The target is a beta-lactamase-inhibitor-like PepSY-like domain-containing protein from Segetibacter.

Target sequence: MKKLLLAAFVVATFATTAFAEPTKVNYLALKNFAAEFKKASDVSWSTTGEFVKATFVADNQRMEAFYTLAGEKIGTSRGISIDELPLKAKRAFAKKYESYNVKESILFEGTDEDAYFIKAENDAEEVIVKVSEGGSVSVFKRNKK

Starting minibinder: DEEEIYKILLEKALEALGLNPEDYDLLMVFKEKEGDGYHYVFVLKKKNTDNAVIIEVDEKGKILYAMFFDLESDEVYESTSKEKVDYYENQ

Computed backbone of the complex, before any changes:
Amino acid sequence: MKKLLLAAFVVATFATTAFAEPTKVNYLALKNFAAEFKKASDVSWSTTGEFVKATFVADNQRMEAFYTLAGEKIGTSRGISIDELPLKAKRAFAKKYESYNVKESILFEGTDEDAYFIKAENDAEEVIVKVSEGGSVSVFKRNKK
Amino acid sequence: DEEEIYKILLEKALEALGLNPEDYDLLMVFKEKEGDGYHYVFVLKKKNTDNAVIIEVDEKGKILYAMFFDLESDEVYESTSKEKVDYYENQ
């Protein structure tokens, strides 16, 4: 997975990145979306010009699905609680960030990789941390206060 | 009344495509902003099949795009709007 596409995912999920409503739906992405998420509701589409995103409700949960401009699936994301992380990942995050307040956690399920992204803060900074299922922890984004 | 608008536009679109509304279930519908108005996109499944269709219409119900495909495979079925597929490829 290219770092740039993954960075755009995280920004799209956690922040007010300039996603625009498309002037025209990406029909190849919609076709692949409809085939996978047959019971989706409340569907809206947006784009950054590098990829497109569907925001929708499935299984009583709001989710996002991401596609290349060619309509190929990149992955999905959904909000989770910190307690839903695998034990190894939860311990790895806590080891470095126990004193931080967790603001938001997501599970990204991609075609190449599953990963957890955690937005957390203390008095000095806000971080977005990528945690792998196996417990690898890295800072994805850091903003000093 | 937005739901009533969807119903009217969908019924008109299905009639234009020669499709019987009683044969289809609506899977999803959403709006697409176009200037000061909207286009409407419908995804339907033919009952008791995996056959599906995406239809986009303007506010008057004119069909702008249609694609027939199979929900269980990657195959796009024969389209009654082949010229519309060519149209969108040139946009």

Nothing here is measured in a lab: the structures are computed, and each effect is judged by how favorably the modelled interface is rated.

## Step 1: Positions 32 and 65

What happens when the starting binder takes p.Glu32Ala and p.Tyr65Glu?

Prediction: The variant ranks worse, so the start remains the working design. In the binder's first strand, Glu32 lies against target Thr23 and Lys24 and hydrogen-bonds to the Val25 backbone. Alanine cannot make that bond and only grazes the loop. In the fourth strand, Glu65 still meets target Tyr27, now joined by binder Met67, but lacks tyrosine's ring. Either loss could matter.

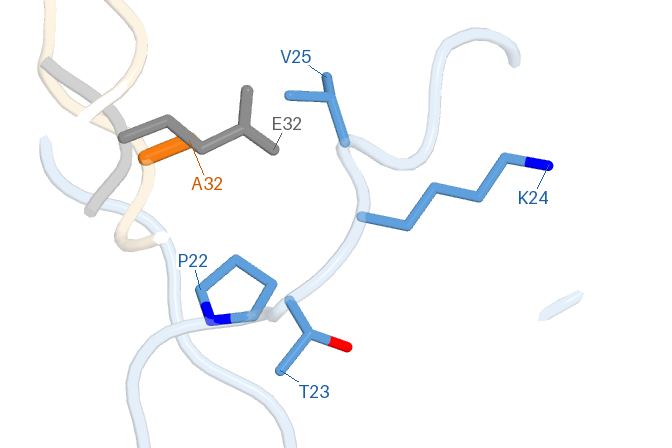
The p.Glu32Ala swap beside target Pro22, Thr23, Lys24 and Val25, with the old side chain gray, the new one orange and target residues blue. Here and below, any dashes link polar atoms that lie close in one sampled model; only those that persist from model to model count as bonds in the text.

## Step 2: Positions 33 and 89

How does the binder fare with p.Lys33Arg and p.Glu89Gln?

Prediction: It scores above the start and becomes the working design. The contacts offer little explanation. First-strand Lys33 brushes target Glu21, Pro22 and Thr23, while arginine brushes only Glu21. Position 89, in the second helix, has no lasting target contact either way. Binder Met67 does settle against target Tyr27.

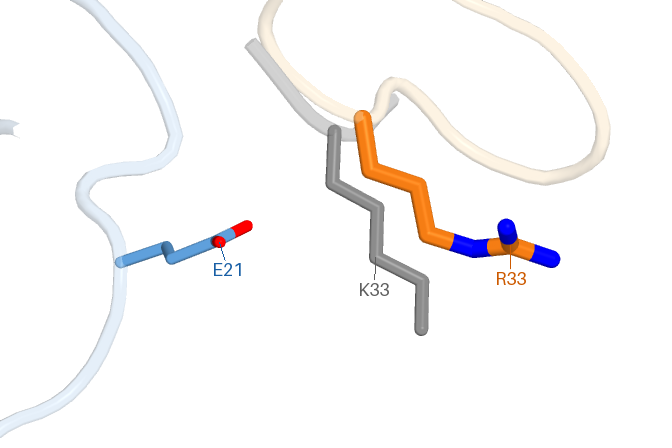
The p.Lys33Arg swap with target Glu21.

## Step 3: Positions 65 and 69

What follows from p.Tyr65Val and p.Phe69Ile, both in the fourth strand?

Prediction: Computed binding drops sharply, and neither swap is kept. Binder Tyr65 rests on target Tyr27, and Phe69 on target Lys31. The variant cannot be placed reliably, so its contacts are unknown. Smaller, branched side chains may cover these helix residues less well than flat rings.

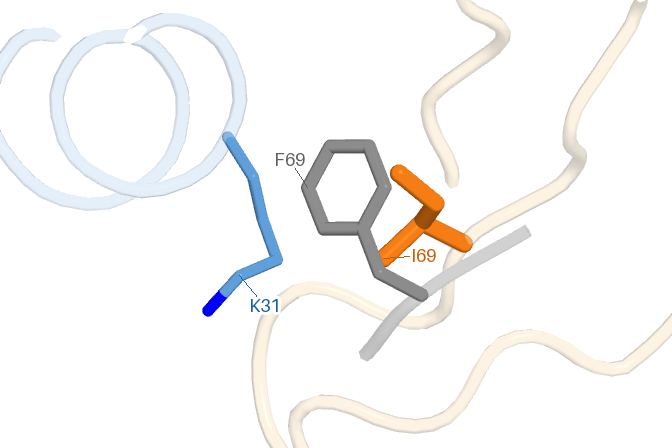
The p.Phe69Ile swap with target Lys31.

## Step 4: Position 56

What does p.Glu56Tyr do on its own?

Prediction: The variant scores far below the working design and is dropped. Third-strand Glu56 forms a salt bridge with target Lys24 and both touches and hydrogen-bonds to Tyr27. With tyrosine, no dependable binding arrangement emerges. Losing the negative charge, adding bulk, or both probably spoils this polar pairing.

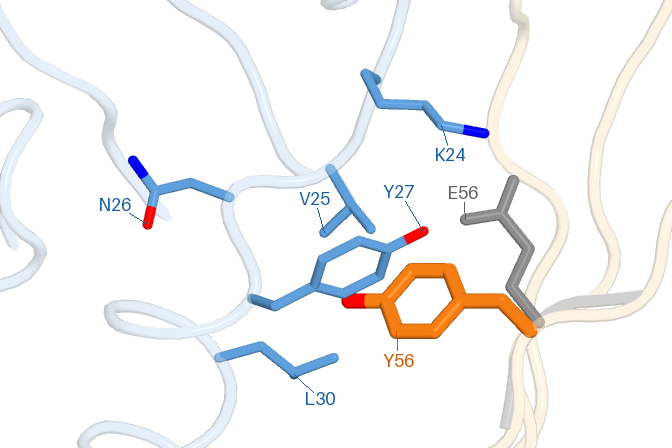
The p.Glu56Tyr variant overlaid on the earlier pose, with target Lys24, Val25, Asn26, Tyr27 and Leu30.

## Step 5: Positions 30 and 54

Where do p.Phe30Leu and p.Ile54Val leave the binder?

Prediction: It ranks much worse, and the working design stands. First-strand Phe30 covers target Val25, Leu30 and Trp45, while third-strand Ile54 meets target Tyr27, Leu30 and Lys31. The variant's placement is uncertain. Both swaps shrink hydrophobic side chains around target Leu30 and may leave a gap, though their effects cannot be separated here.

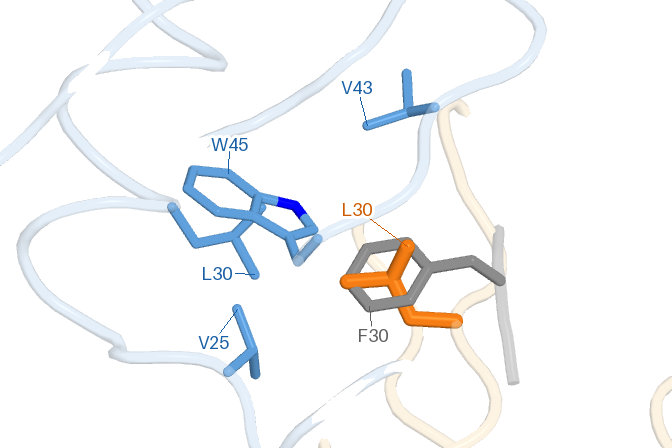
The p.Phe30Leu swap with target Val25, Leu30, Val43 and Trp45.

## Step 6: Positions 41 and 56

What is the effect of p.Val41Leu with p.Glu56Lys?

Prediction: Predicted affinity falls steeply, so both are discarded. Second-strand Val41 only skims target Val25 and Leu30, whereas Glu56 engages Lys24 and Tyr27. No trustworthy pose shows the replacements' contacts. Lysine would set a positive charge beside target Lys24, a plausible cause, but the larger leucine might also crowd the interface.

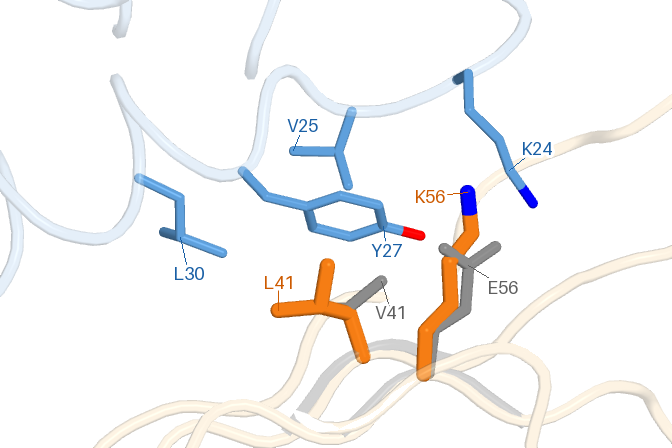
The p.Val41Leu and p.Glu56Lys variant overlaid on the earlier pose, with target Lys24, Val25, Tyr27 and Leu30.

## Step 7: Positions 56 and 71

And if p.Glu56Lys is paired with p.Leu71Ile?

Prediction: This is a far poorer predicted binder, and it is set aside. Leu71, in a binder loop, lies against target Ala35 and Lys38; isoleucine's fit is unknown because the complex is too uncertain. The shared reversal of charge at 56 is again a suspect, so little can be concluded about position 71.

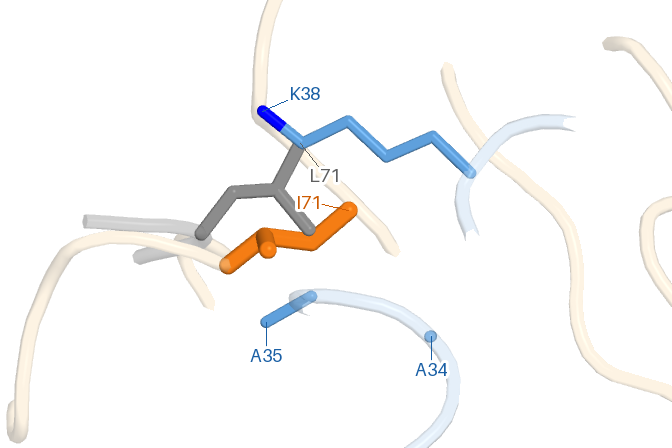
The p.Leu71Ile swap with target Ala34, Ala35 and Lys38.

## Step 8: Positions 30 and 74

What comes of combining p.Phe30Leu and p.Asp74Lys?

Prediction: Computed binding goes up, and both swaps enter the working design. Binder Leu30 retains phenylalanine's partners, target Val25, Leu30 and Trp45. In the binder loop, Asp74 hardly reaches target Lys31, while Lys74 makes a backbone hydrogen bond with it and rests on Ala35. Those contacts may explain the gain, although neither swap is isolated. Since leucine is workable at 30 here, suspicion for step 5 shifts toward Val54.

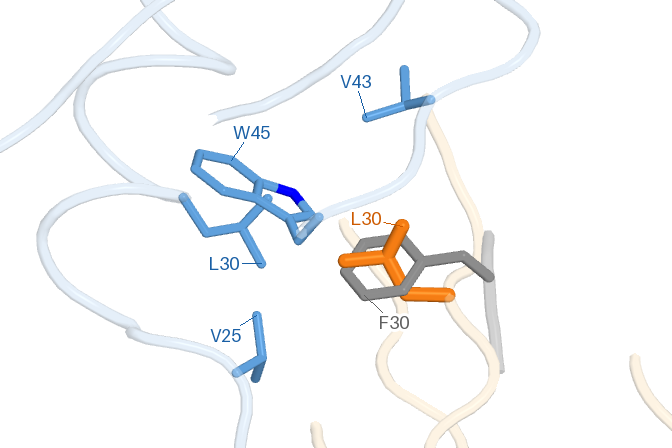
The p.Phe30Leu swap among target Val25, Leu30, Val43 and Trp45.

## Step 9: Positions 30 and 33

How do p.Leu30Met and p.Arg33Leu affect the first strand's interface?

Prediction: The variant ranks far worse and goes no further. Met30 keeps the same target partners as leucine. Arg33, which in the working design now forms a salt bridge with target Glu21, gives way to a leucine that just grazes Thr23. Losing that polar link is the visible change, though methionine's flexibility could also carry a cost.

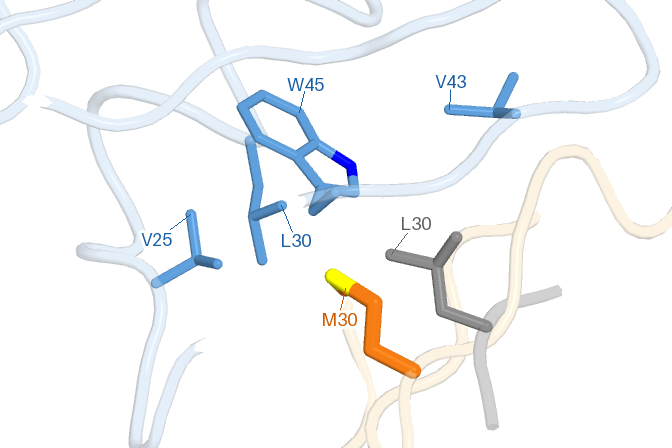
The p.Leu30Met swap with target Val25, Leu30, Val43 and Trp45.

## Step 10: Position 28

What does the single swap p.Met28Phe bring?

Prediction: Predicted affinity rises, and Phe28 joins the working design. Methionine at this first-strand position touches target Phe33 and Val43. Phenylalanine keeps both and adds target Leu30 and Trp45. Its broad, rigid ring probably fills the hydrophobic patch between the target's helix and strand more completely.

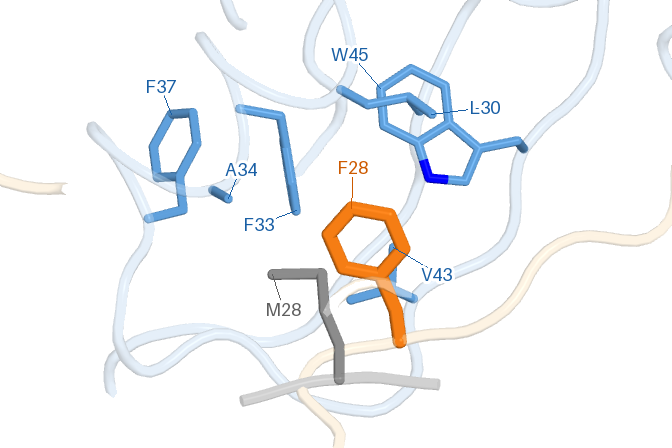
The p.Met28Phe swap with target Leu30, Phe33, Ala34, Phe37, Val43 and Trp45.

## Step 11: Position 67

How does p.Met67Asp change things?

Prediction: The design ranks about the same, and methionine stays. Fourth-strand Met67 lightly touches target Tyr27 and Lys31. Aspartate forms a salt bridge with Lys31, and binder Tyr65 gains a hydrogen bond to it. However, binder Ile54 loses Lys31, and Lys74 loses both Lys31 and Ala35. The gains and losses appear to cancel.

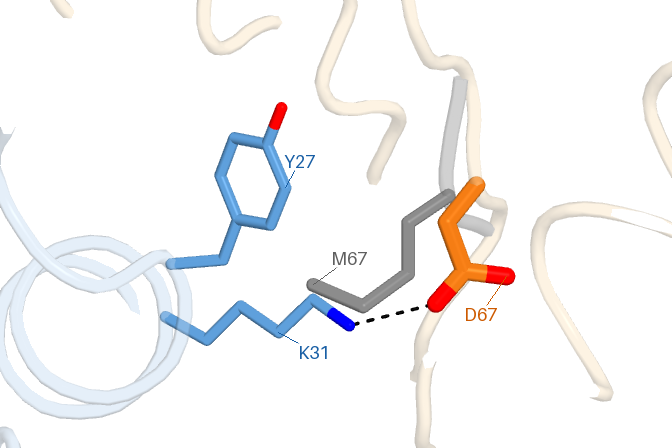
The p.Met67Asp swap with target Tyr27 and Lys31.

## Step 12: Positions 28 and 54

What results from p.Phe28Tyr together with p.Ile54Glu?

Prediction: Computed binding goes down by a wide margin, and the working design is unchanged. Binder Phe28 and Ile54 both contact target Leu30 within a largely nonpolar area. The variant has no reliable placement. Burying either a hydroxyl or a charge there would likely be costly without a polar partner.

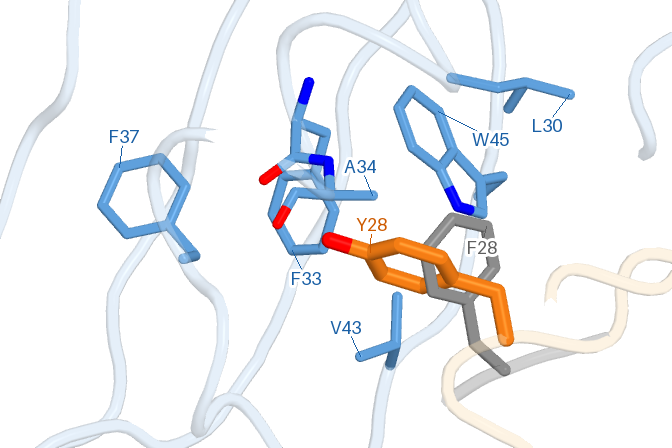
The p.Phe28Tyr swap, with the variant overlaid on the earlier pose, beside target Leu30, Phe33, Ala34, Phe37, Val43 and Trp45.

## Step 13: Position 33

What difference does p.Arg33His make?

Prediction: It scores roughly level with the working design, which keeps arginine. Histidine replaces the salt bridge to target Glu21 with a hydrogen bond and lies against Glu21 and Thr23. The backbone-to-backbone bond with target Pro22 persists. This suggests that a polar partner for Glu21 can suffice without a full positive charge.

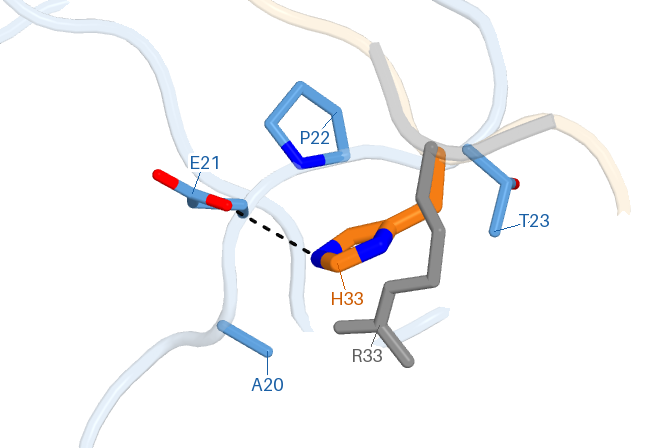
The p.Arg33His swap with target Ala20, Glu21, Pro22 and Thr23.

## Step 14: Positions 71 and 74

How does the binder respond to the loop swaps p.Leu71Phe and p.Lys74Arg?

Prediction: It becomes a much poorer predicted binder, and neither is adopted. Leu71 sits on target Ala34 and Ala35, while Lys74 meets Lys31 and Ala35. The replacements' contacts cannot be modelled with confidence. Both are bulkier and may not fit so close to the target helix.

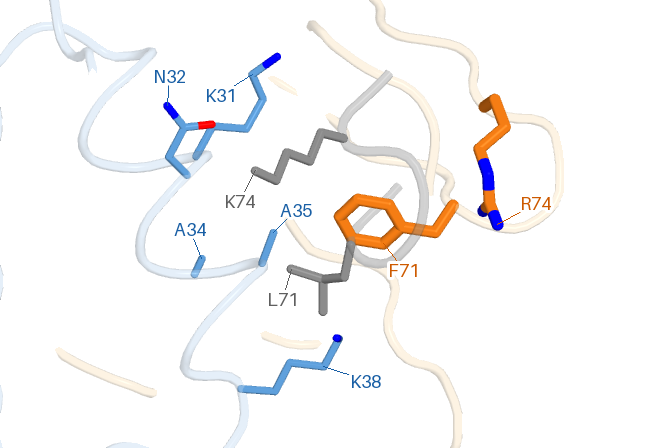
The p.Leu71Phe and p.Lys74Arg variant overlaid on the earlier pose, with target Lys31, Asn32, Ala34, Ala35 and Lys38.

## Step 15: Positions 32 and 56

What happens with p.Glu32Asp alongside p.Glu56Lys?

Prediction: Predicted affinity falls a long way, and both swaps are left behind. The shorter Asp32 still touches target Thr23 and Lys24 but misses the Val25 backbone bond. Lys56 gives up Lys24 and Tyr27 and finds no stable partner. Binder Arg33 also loses its bond to target Pro22, and Lys74 loses its contacts, though Ser73 gains a backbone bond with target Lys31. Two polar anchors seem to loosen together.

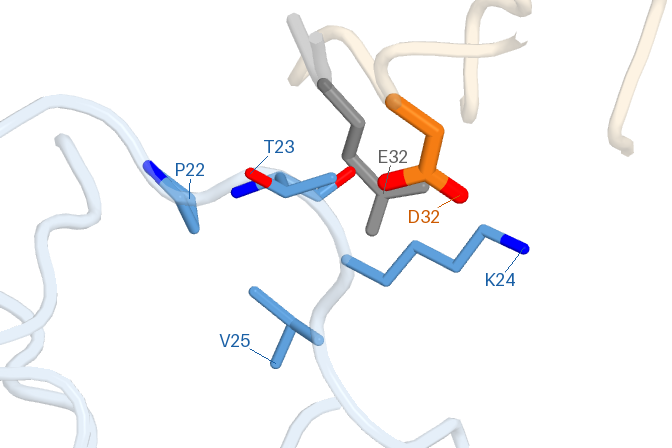
The p.Glu32Asp swap with target Pro22, Thr23, Lys24 and Val25.

## Step 16: Positions 43 and 67

What do p.Val43Met and p.Met67Asn do together?

Prediction: Computed binding is essentially unchanged, and the pair is not retained. In the binder's second strand, Val43 skims target Leu30 and Ala34; the longer methionine presses against both and Lys31. Asn67 turns a faint contact with target Lys31 into a hydrogen bond, and Tyr65 adds another. The binder shifts, however, with Ile54 losing Lys31 and Lys74 losing Lys31 and Ala35. As in step 11, contacts seem merely to be traded.

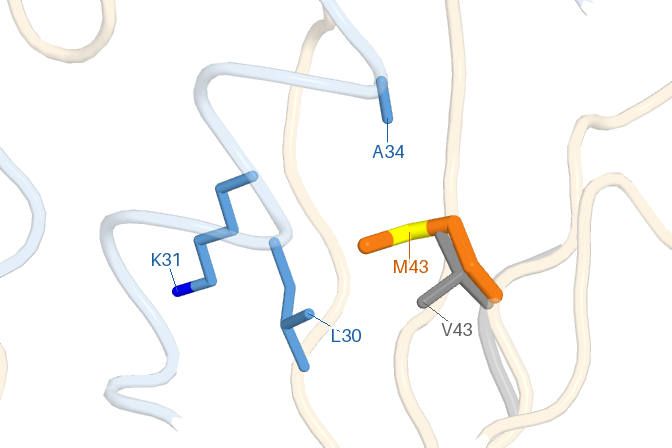
The p.Val43Met swap with target Leu30, Lys31 and Ala34.

## What the predictions favor

The best design comes from step 10 and carries p.Met28Phe, p.Phe30Leu, p.Lys33Arg, p.Asp74Lys and p.Glu89Gln. It ranks far better than the start, with a confidently modelled interface.

Final sequence: DEEEIYKILLEKALEALGLNPEDYDLLFVLKEREGDGYHYVFVLKKKNTDNAVIIEVDEKGKILYAMFFDLESKEVYESTSKEKVDYYQNQ

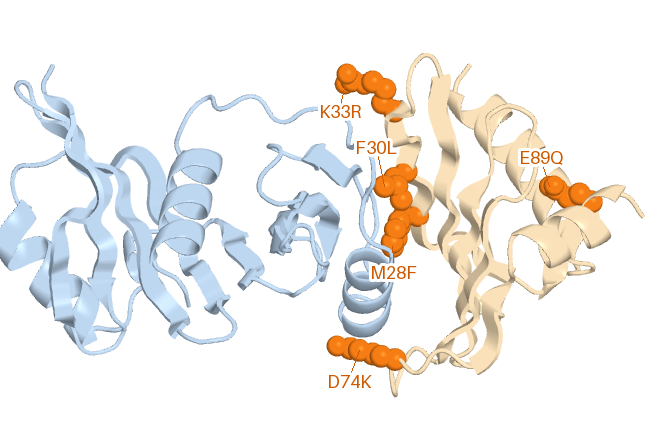
The final complex, with the target pale blue, the binder pale orange and side chains that differ from the start as orange spheres.

The predictions favor nonpolar cover for target Val25, Leu30, Phe33, Val43 and Trp45. Binder Phe28, the only gain traced to a single swap, provides it with Leu30, Val41 and Ile54. Along the target helix, they favor binder Tyr65 against Tyr27, Phe69 and Val76 against Lys31, Leu71 over the two alanines, and Lys74 beside Lys31 and Ala35.

At the edges, they favor matched polar groups: binder Glu56 for target Lys24 and Tyr27, Glu32 for the Val25 backbone, and arginine or histidine at 33 for Glu21. Binder Glu72 also pairs with target Lys38, though it is never varied.

Above all, the predictions argue against replacing Glu56, since every variant that does so ranks far worse. Evidence from paired swaps also cautions against shortening Glu32, putting leucine at 33, shrinking Ile54, adding polar groups at 28 or 54, removing the rings at 65 and 69, or enlarging 71 and 74. Extra polar bonds from position 67 to target Lys31 bring no net predicted gain.